The target was a GYD domain-containing protein from Burkholderiaceae, with the sequence: MPEFILMTRLSPEALRSPVNAEAHEERALERIARACPGVEWKHSYAMLGQYDFLDIFSAPDLQTAMRVSALMRTLGRAHSEVWPAIPRKDFHTIIAAMS

The starting binder was a nanobody, numbered here sequentially along its chain: QWQLVESGGGLVQAGGSLRLSCTASGFISRFRLIGWYRQTAGNEREWVAFIIGPTSIQYADSVKGRFTISRDNAKNTVYLQMNSLKPEDTAVYYCAAQLGFRSIGKHWGQGTPVTVSS

The predicted pose of the binder on its target:
């Protein structure tokens, strides 16, 4: 099943009220579980830099991955981006097919 | 730490019914997601039905209208009532649970086989 990278940045408002930010995230995650069955979370990291969190999840298709990002941006009240990804070793298969 | 034990599987003719049970070693009300997957030989496990948060329920399209999930928190048990069974429902059925909506990995039962004969 394809994997996607979710990059999230909390607003200054969320950073000032961690309890409220956590509640918004919980609501968004609940809705993701309901609206996006088959999403599975693989990894989760806090980051230093432009983005605060990096999560890796699998989803059946791009439409489902877009819903995850949209729900984080609306109900989660956080800026988010979703990037499709493949394991680096699988990139060799793509390169081999170009010969 | 968590133990999930499935029961109720078996052999049944097409059109028949079975009720699966999953009993947990602790309070099932602590799980944000609890429900059922199934697996056929040579394939990945696929989700079937889940209870999400306190009251929301989702079914896979292939089982909607035929299967009903429910729980009894006092007995720490989740049920899957399977009606109008088809041969394509033949699989090992697994109880699965997650404490949080973003938990990495699931708690799994050992599975209960269901065979639907034509």
């Amino acid at each position: 099943m394809p994997e996607f990278i979710l990059m999230t940045r909390l607003s200054p408002e969320a950073l000032r009220s961690p309890v409220n930010a956590e509640a918004h995230e919980e609501r968004a995650l609940e809705r993701i579980a309901r609206a996006c069955p088959g999403v599975e979370w693989k990894h989760s990291y806090a980051m230093l830099g432009q983005y605060d969190f990096l999560d890796i999840f699998s989803a059946p298709d791009l439409q489902t991955a877009m819903r995850v990002s949209a729900l984080m941006r609306t109900l989660g009240r956080a800026h988010s981006e979703v990037w499709p990804a493949i394991p680096r070793k699988d990139f060799h298969t793509i390169i081999a097919a170009m010969s | 730490q968590w133990q999930l034990v499935e029961s109720g599987g078996g052999l049944v003719q097409a059109g028949g019914s079975l009720r699966l049970s999953c009993t947990a070693s602790g309070f099932i009300s602590r799980f944000r997601l609890i429900g059922w997957y199934r697996q056929t030989a040579g394939n990945e496990r696929e989700w079937v039905a889940f209870i999400i948060g306190p009251t929301s329920i989702q079914y896979a399209d292939s089982v909607k209208g035929r299967f009903t999930i429910s729980r009894d928190n006092a007995k720490n048990t989740v049920y899957l009532q399977m009606n109008s069974l088809k041969p394509e429902d033949t699989a090992v059925y697994y109880c699965a649970a997650q404490l949080g909506f973003r938990s990495i990995g699931k708690h799994w039962g050992q599975g209960t086989p269901v065979t639907v004969s034509s």

All structures and outcomes below were computed by a structure prediction model, not measured, and real binding may differ.

## I104D in CDR3

The substitution I104D, in CDR3 of the binder, was predicted to impair binding. The isoleucine had rested against W41, K42 and H43 on a target strand, whereas aspartate only grazed W41. The backbone hydrogen bond from binder F101 to target W41 also disappeared. A short, charged side chain probably could not supply the nonpolar surface that seated the loop on the strand. The starting design remained the template.

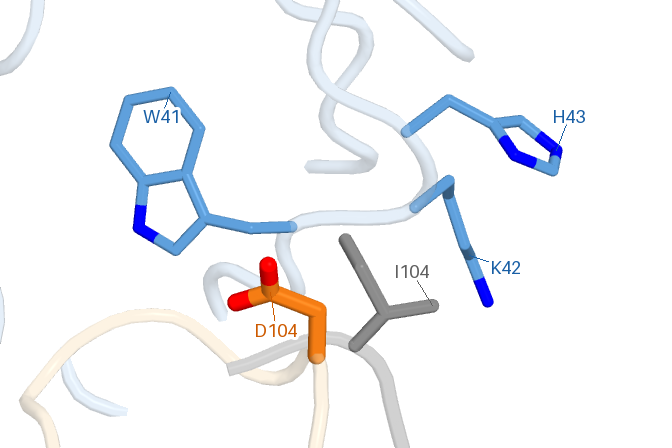
I104D beside target W41, K42 and H43, with the old side chain in gray, the new one in orange and target residues in blue. In every panel, a dashed line is a polar contact in that particular model; the text counts only contacts that most of the models share.

## R32K with S56G

A variant combining R32K in CDR1 with S56G in CDR2 ranked higher than the template. Lysine preserved the positive charge and the salt bridge to target E26, while glycine gave up most of the serine's contact with target R34. These contacts did not explain the gain, and neither substitution could be credited alone. Both were carried forward in the new template.

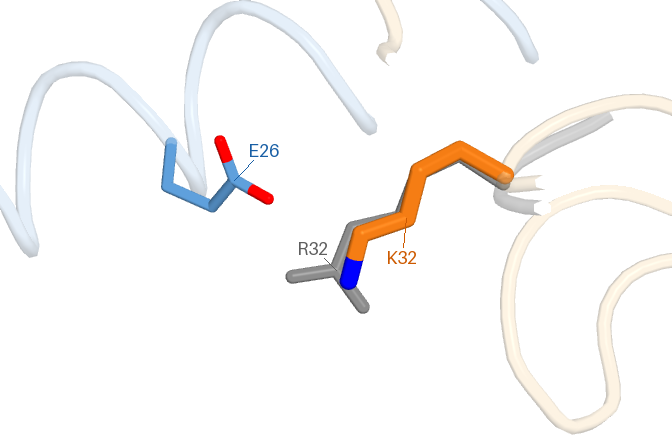
R32K shown with target E26.

## R102F in CDR3

With R102F in CDR3, predicted affinity fell sharply. Arginine had formed salt bridges with target E25 and D55 while lying against target L29 and W41, a setting that suited both its charged tip and its long aliphatic stem. The variant could not be placed reliably on the target, so its contacts were unknown. Phenylalanine's inability to pair with the acidic residues was a likely cause, and R102 was retained.

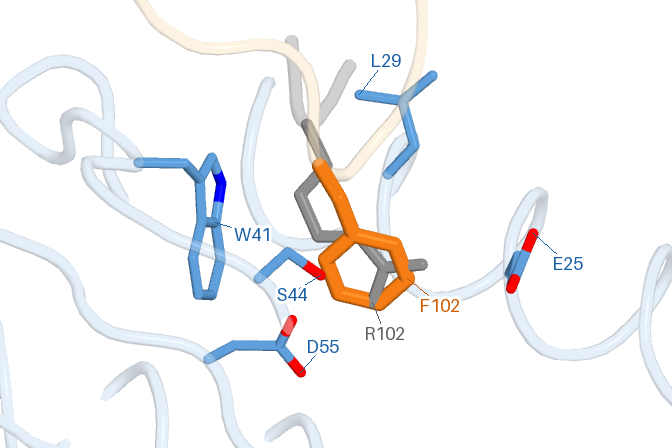
R102F among target E25, L29, W41, S44 and D55.

## R102Y in CDR3

Tyrosine at the same position, R102Y, was predicted to bind far worse than the template. Again, no dependable binding arrangement emerged. Although its hydroxyl can form hydrogen bonds, tyrosine apparently could not replace the attraction between arginine and target E25 and D55. The template was unchanged.

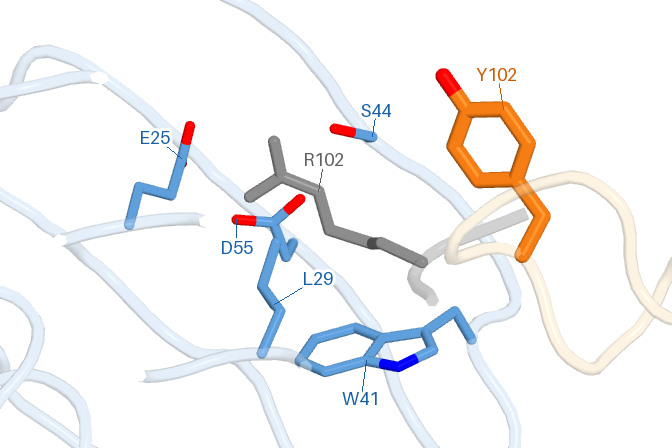
The R102Y variant laid onto the template's pose, with target E25, L29, W41, S44 and D55.

## I52L with R102Y

Pairing I52L in CDR2 with R102Y was predicted to destabilize the complex severely. In the template, binder I52 lay against A33 and R34 on the target helix, but the variant's placement was too uncertain to assign contacts to either new residue. Because R102Y alone had caused a large loss, the result said little about leucine at position 52. Neither substitution was kept.

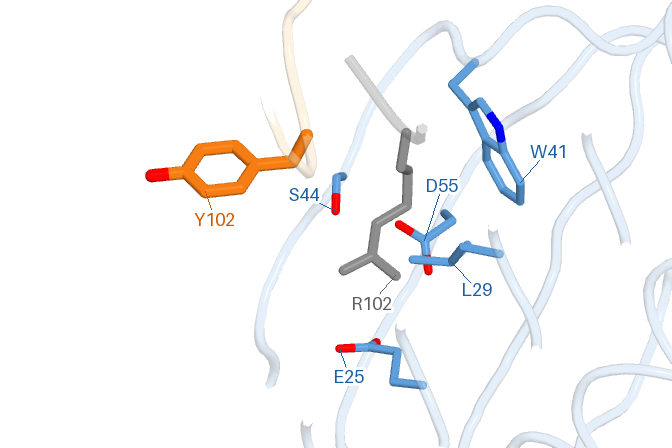
R102Y in the double variant, laid onto the template's pose, with target E25, L29, W41, S44 and D55.

## K106V in CDR3

The CDR3 variant K106V ranked lower. Lysine had made only marginal contact with target E40, and valine had no persistent partner on the target. So small a change in contact hardly accounted for the result, although lysine may have offered a longer-range attraction to the glutamate or supported the loop's shape. K106 stayed in the template.

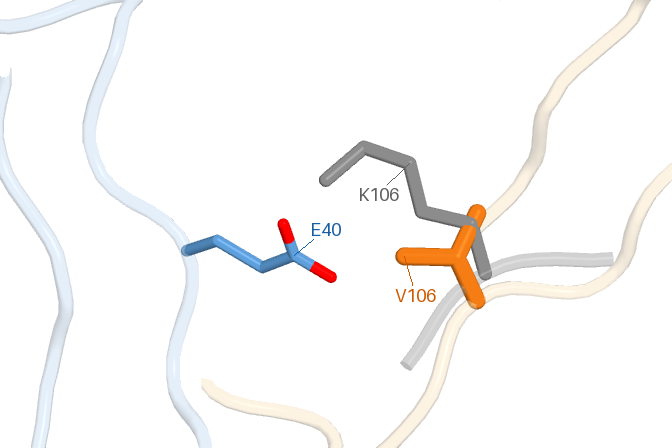
K106V shown with target E40.

## Q58V in CDR2

Predicted affinity rose with Q58V in CDR2. Glutamine had leaned on target R34 and formed a hydrogen bond to its backbone; valine kept the packing without that bond. A compact nonpolar group may have suited the aliphatic part of R34, and the hydrogen bond may have been worth little once the cost of removing water from the amide was paid. This variant became the template.

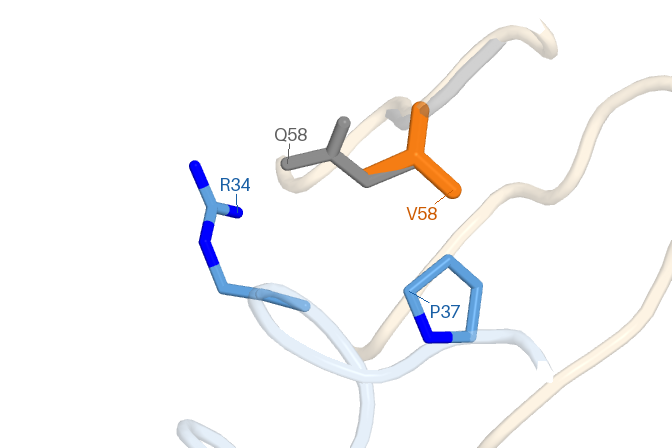
Q58V beside target R34 and P37.

## K32Y with I104Y

Together, K32Y in CDR1 and I104Y in CDR3 were predicted to impair binding greatly. In this template, binder K32 only brushed target E26, while I104 still lay across target W41, K42 and H43. The variant had no trustworthy position on the target. Lost charge at binder position 32 or excess bulk at 104 could have been responsible, but the effects were not separable, and both substitutions were discarded.

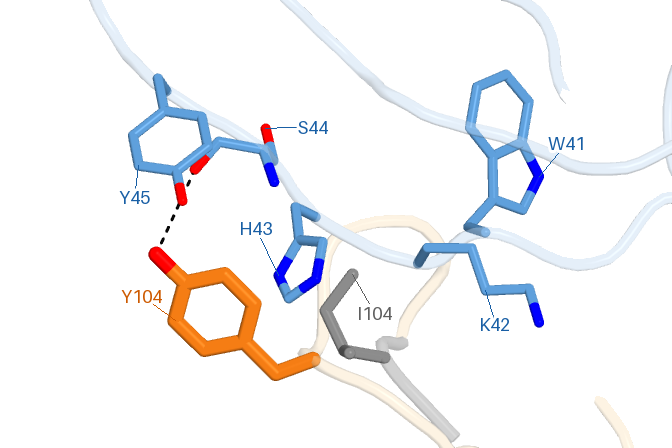
I104Y alongside target W41, K42, H43, S44 and Y45.

## V58D in CDR2

The V58D variant ranked far lower than the template. Valine's packing against target R34 dwindled to a glancing contact, and aspartate formed no salt bridge despite its opposite charge. Elsewhere, binder E44 gained a hydrogen bond to the backbone of target M1, and binder F101 met target A33, but these additions did not compensate. The result supported a preference for nonpolar surface at position 58, where valine was kept.

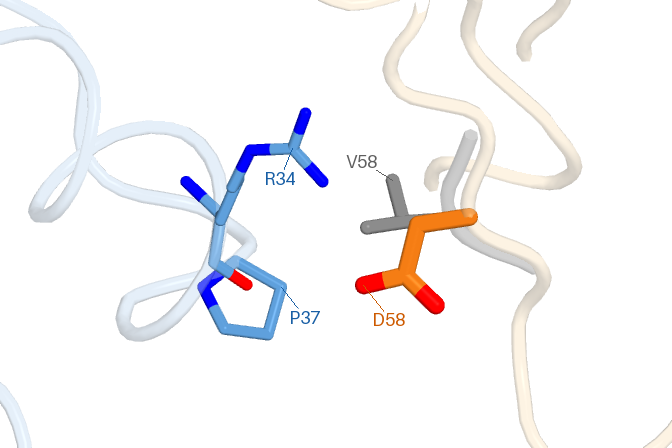
V58D beside target R34 and P37.

## L33I in CDR1

L33I in CDR1 was predicted to stabilize the complex. The binder's leucine had sat against target A33, which isoleucine scarcely reached, but binder F50 and V58 both gained packing against target P37. Moving the side-chain branch closer to the backbone may have let CDR2 settle onto the proline's nonpolar ring, making the benefit indirect. L33I joined R32K, S56G and Q58V in the template.

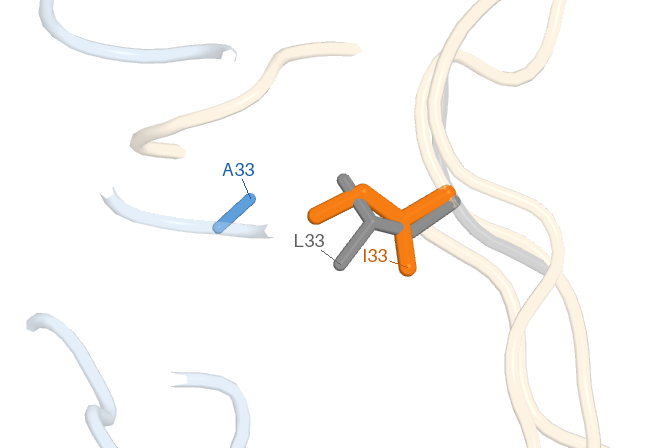
Binder substitution L33I shown with target A33.

## T55D in CDR2

The binder substitution T55D, in CDR2, left predicted affinity essentially unchanged. Threonine had made no lasting contact with the target, whereas aspartate formed a salt bridge with target R34. At the edge of an interface, water competes for both charges, which may explain why the new pair brought no clear gain. The substitution was not adopted.

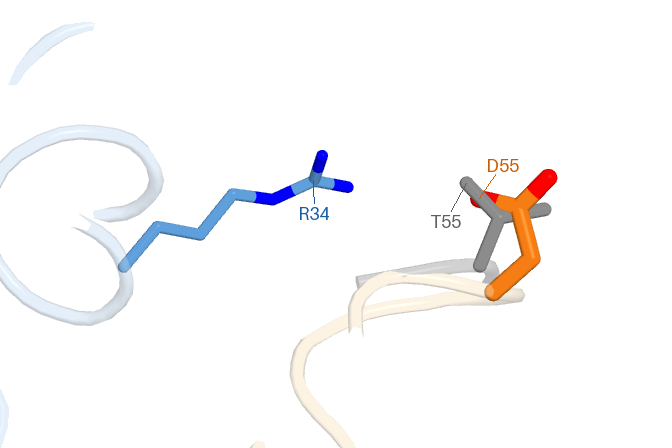
Binder substitution T55D shown with target R34.

## I33L with F101L

A variant carrying the reversion I33L in CDR1 and F101L in CDR3 was predicted to bind much worse. Leucine at 101 kept the backbone hydrogen bond to target W41 and the packing against target L29 and E30, but lost the ring's contact with E26. Binder residue 33 remained in faint contact with target A33, and binder F50 lost its packing against target P37. Undoing an earlier gain and shrinking residue 101 may both have contributed, in unknown proportions. The template kept I33 and F101.

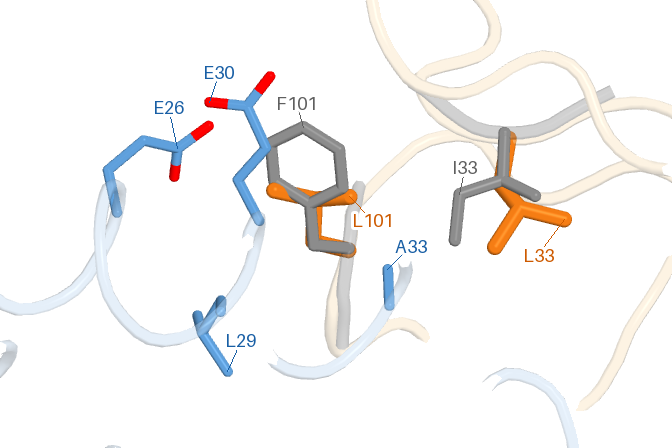
F101L and I33L with target E26, L29, E30 and A33.

## F101Y in CDR3

F101Y ranked about level with the template. Like phenylalanine, tyrosine lay over target E26, L29 and E30 and maintained the backbone hydrogen bond to target W41. The shared aromatic ring appeared to provide the useful surface against the helix, with the hydroxyl tolerated but adding little. Phenylalanine was retained.

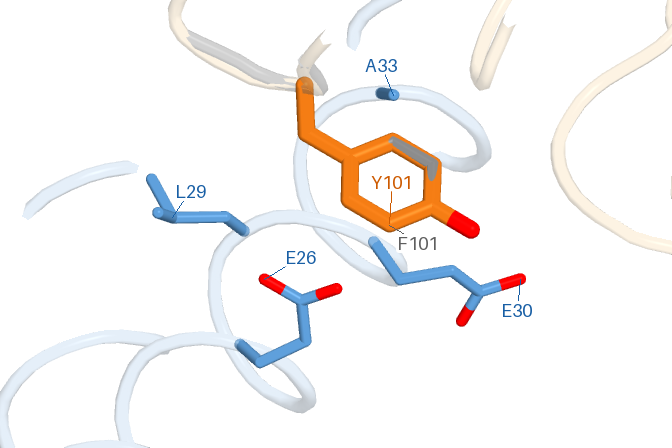
F101Y with target E26, L29, E30 and A33.

## I104V in CDR3

Shortening a CDR3 side chain through I104V had little effect on predicted binding. Valine no longer packed against target W41 but still met K42 and H43. Set beside the loss with aspartate, this suggested that a branched nonpolar residue on the strand mattered more than isoleucine's full reach. The template kept I104.

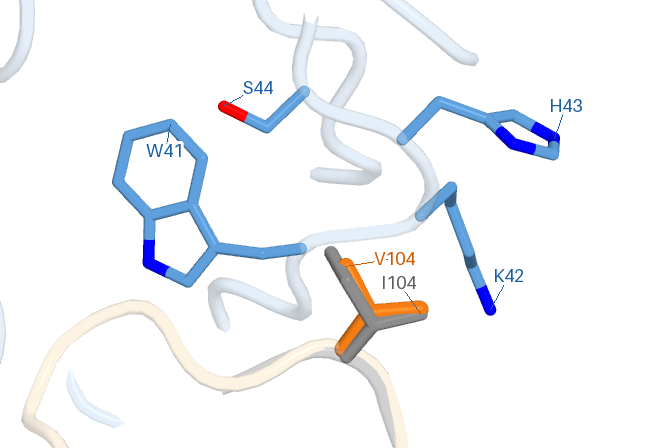
I104V alongside target W41, K42, H43 and S44.

## G56W in CDR2

G56W in CDR2 was predicted neither to improve nor to impair binding appreciably. Tryptophan lay against target R34, which glycine had only skimmed, but binder V58 lost its own packing against that residue. The large ring therefore seemed to exchange one contact for another, and glycine remained in place.

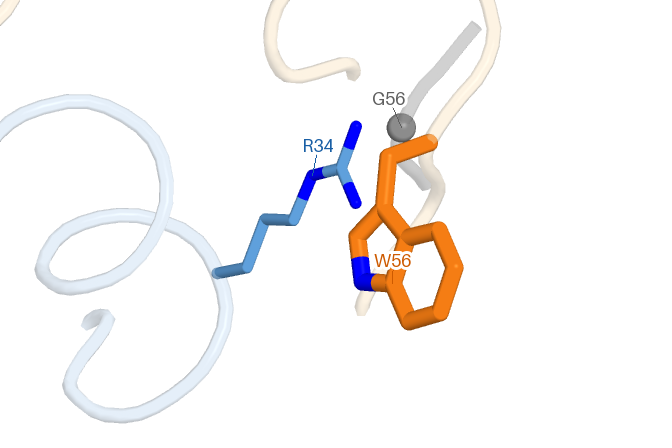
G56W shown with target R34.

## R102W in CDR3

Predicted affinity fell steeply with R102W. The template's arginine formed salt bridges with target E25 and D55 and fitted against L29, W41 and D55, whereas the variant yielded no credible arrangement on the target. As with phenylalanine and tyrosine, a neutral ring apparently could not stand in for a flexible, positively charged side chain. The substitution was dropped.

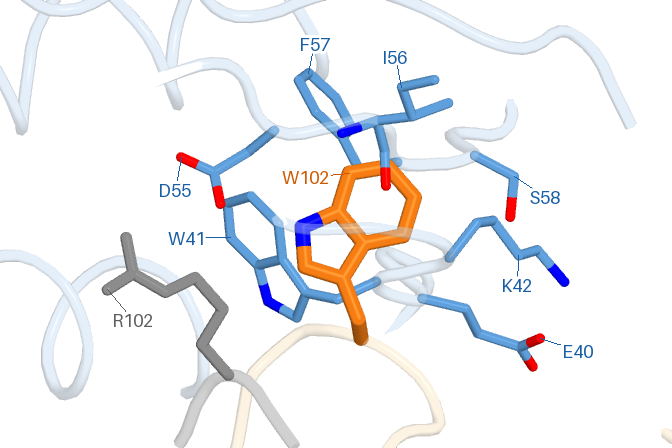
The R102W variant laid onto the template's pose, with target E40, W41, K42, D55, I56, F57 and S58.

## P54D with F101Y

Combining P54D in CDR2 with F101Y in CDR3 left the ranking about the same. Proline had lightly touched target E30, and aspartate found no consistent partner. Tyrosine again reproduced phenylalanine's contacts with target E26, L29, E30 and W41. Since F101Y alone had been neutral, P54D also appeared to matter little. Neither was carried forward.

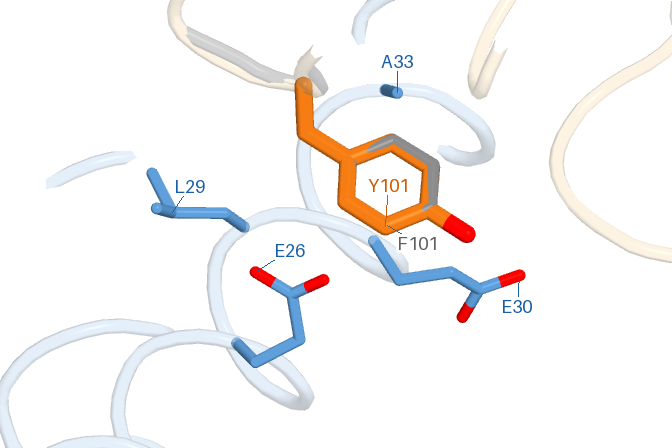
F101Y in the double variant, with target E26, L29, E30 and A33.

## What the predictions favored

The best design overall carried R32K, L33I, S56G and Q58V, and had the sequence: QWQLVESGGGLVQAGGSLRLSCTASGFISRFKIIGWYRQTAGNEREWVAFIIGPTGIVYADSVKGRFTISRDNAKNTVYLQMNSLKPEDTAVYYCAAQLGFRSIGKHWGQGTPVTVSS

It ranked far higher than the starting design, although its interface was predicted with only moderate confidence.

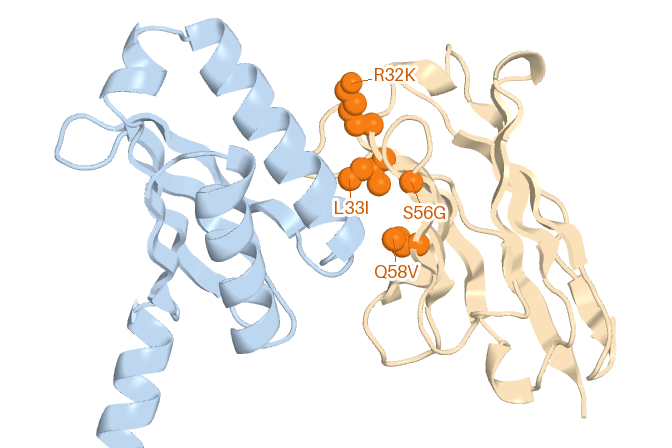
The whole final complex, with the target in pale blue, the binder in pale orange and side chains that differ from the start as orange spheres.

The predictions favored a binder whose CDR3 spanned the target's helix and neighboring strands. The clearest preference was for arginine at binder position 102, paired with target E25 and D55 and lying against L29 and W41. Position 101 suited phenylalanine or tyrosine, with the ring over target E26, L29 and E30 and the backbone bonded to W41. Position 104 suited isoleucine or valine against target K42 and H43, and lysine was preferred to valine at 106.

Beside CDR3, the favored design presented a nonpolar surface, formed by binder W47, F50, I52 and V58, to target A33, R34 and P37. Valine was the best residue tried at 58, and isoleucine at binder position 33 appeared to help this surface settle. Lysine at 32 maintained a salt bridge with target E26, although its benefit was seen only together with S56G.

Additional contacts with target R34 from binder positions 55 or 56 brought no predicted advantage. The substitutions to avoid, according to the predictions, were aromatic residues in place of binder R102 and aspartate at the nonpolar positions 58 and 104, even though a positively charged target residue lay beside each of those two sites.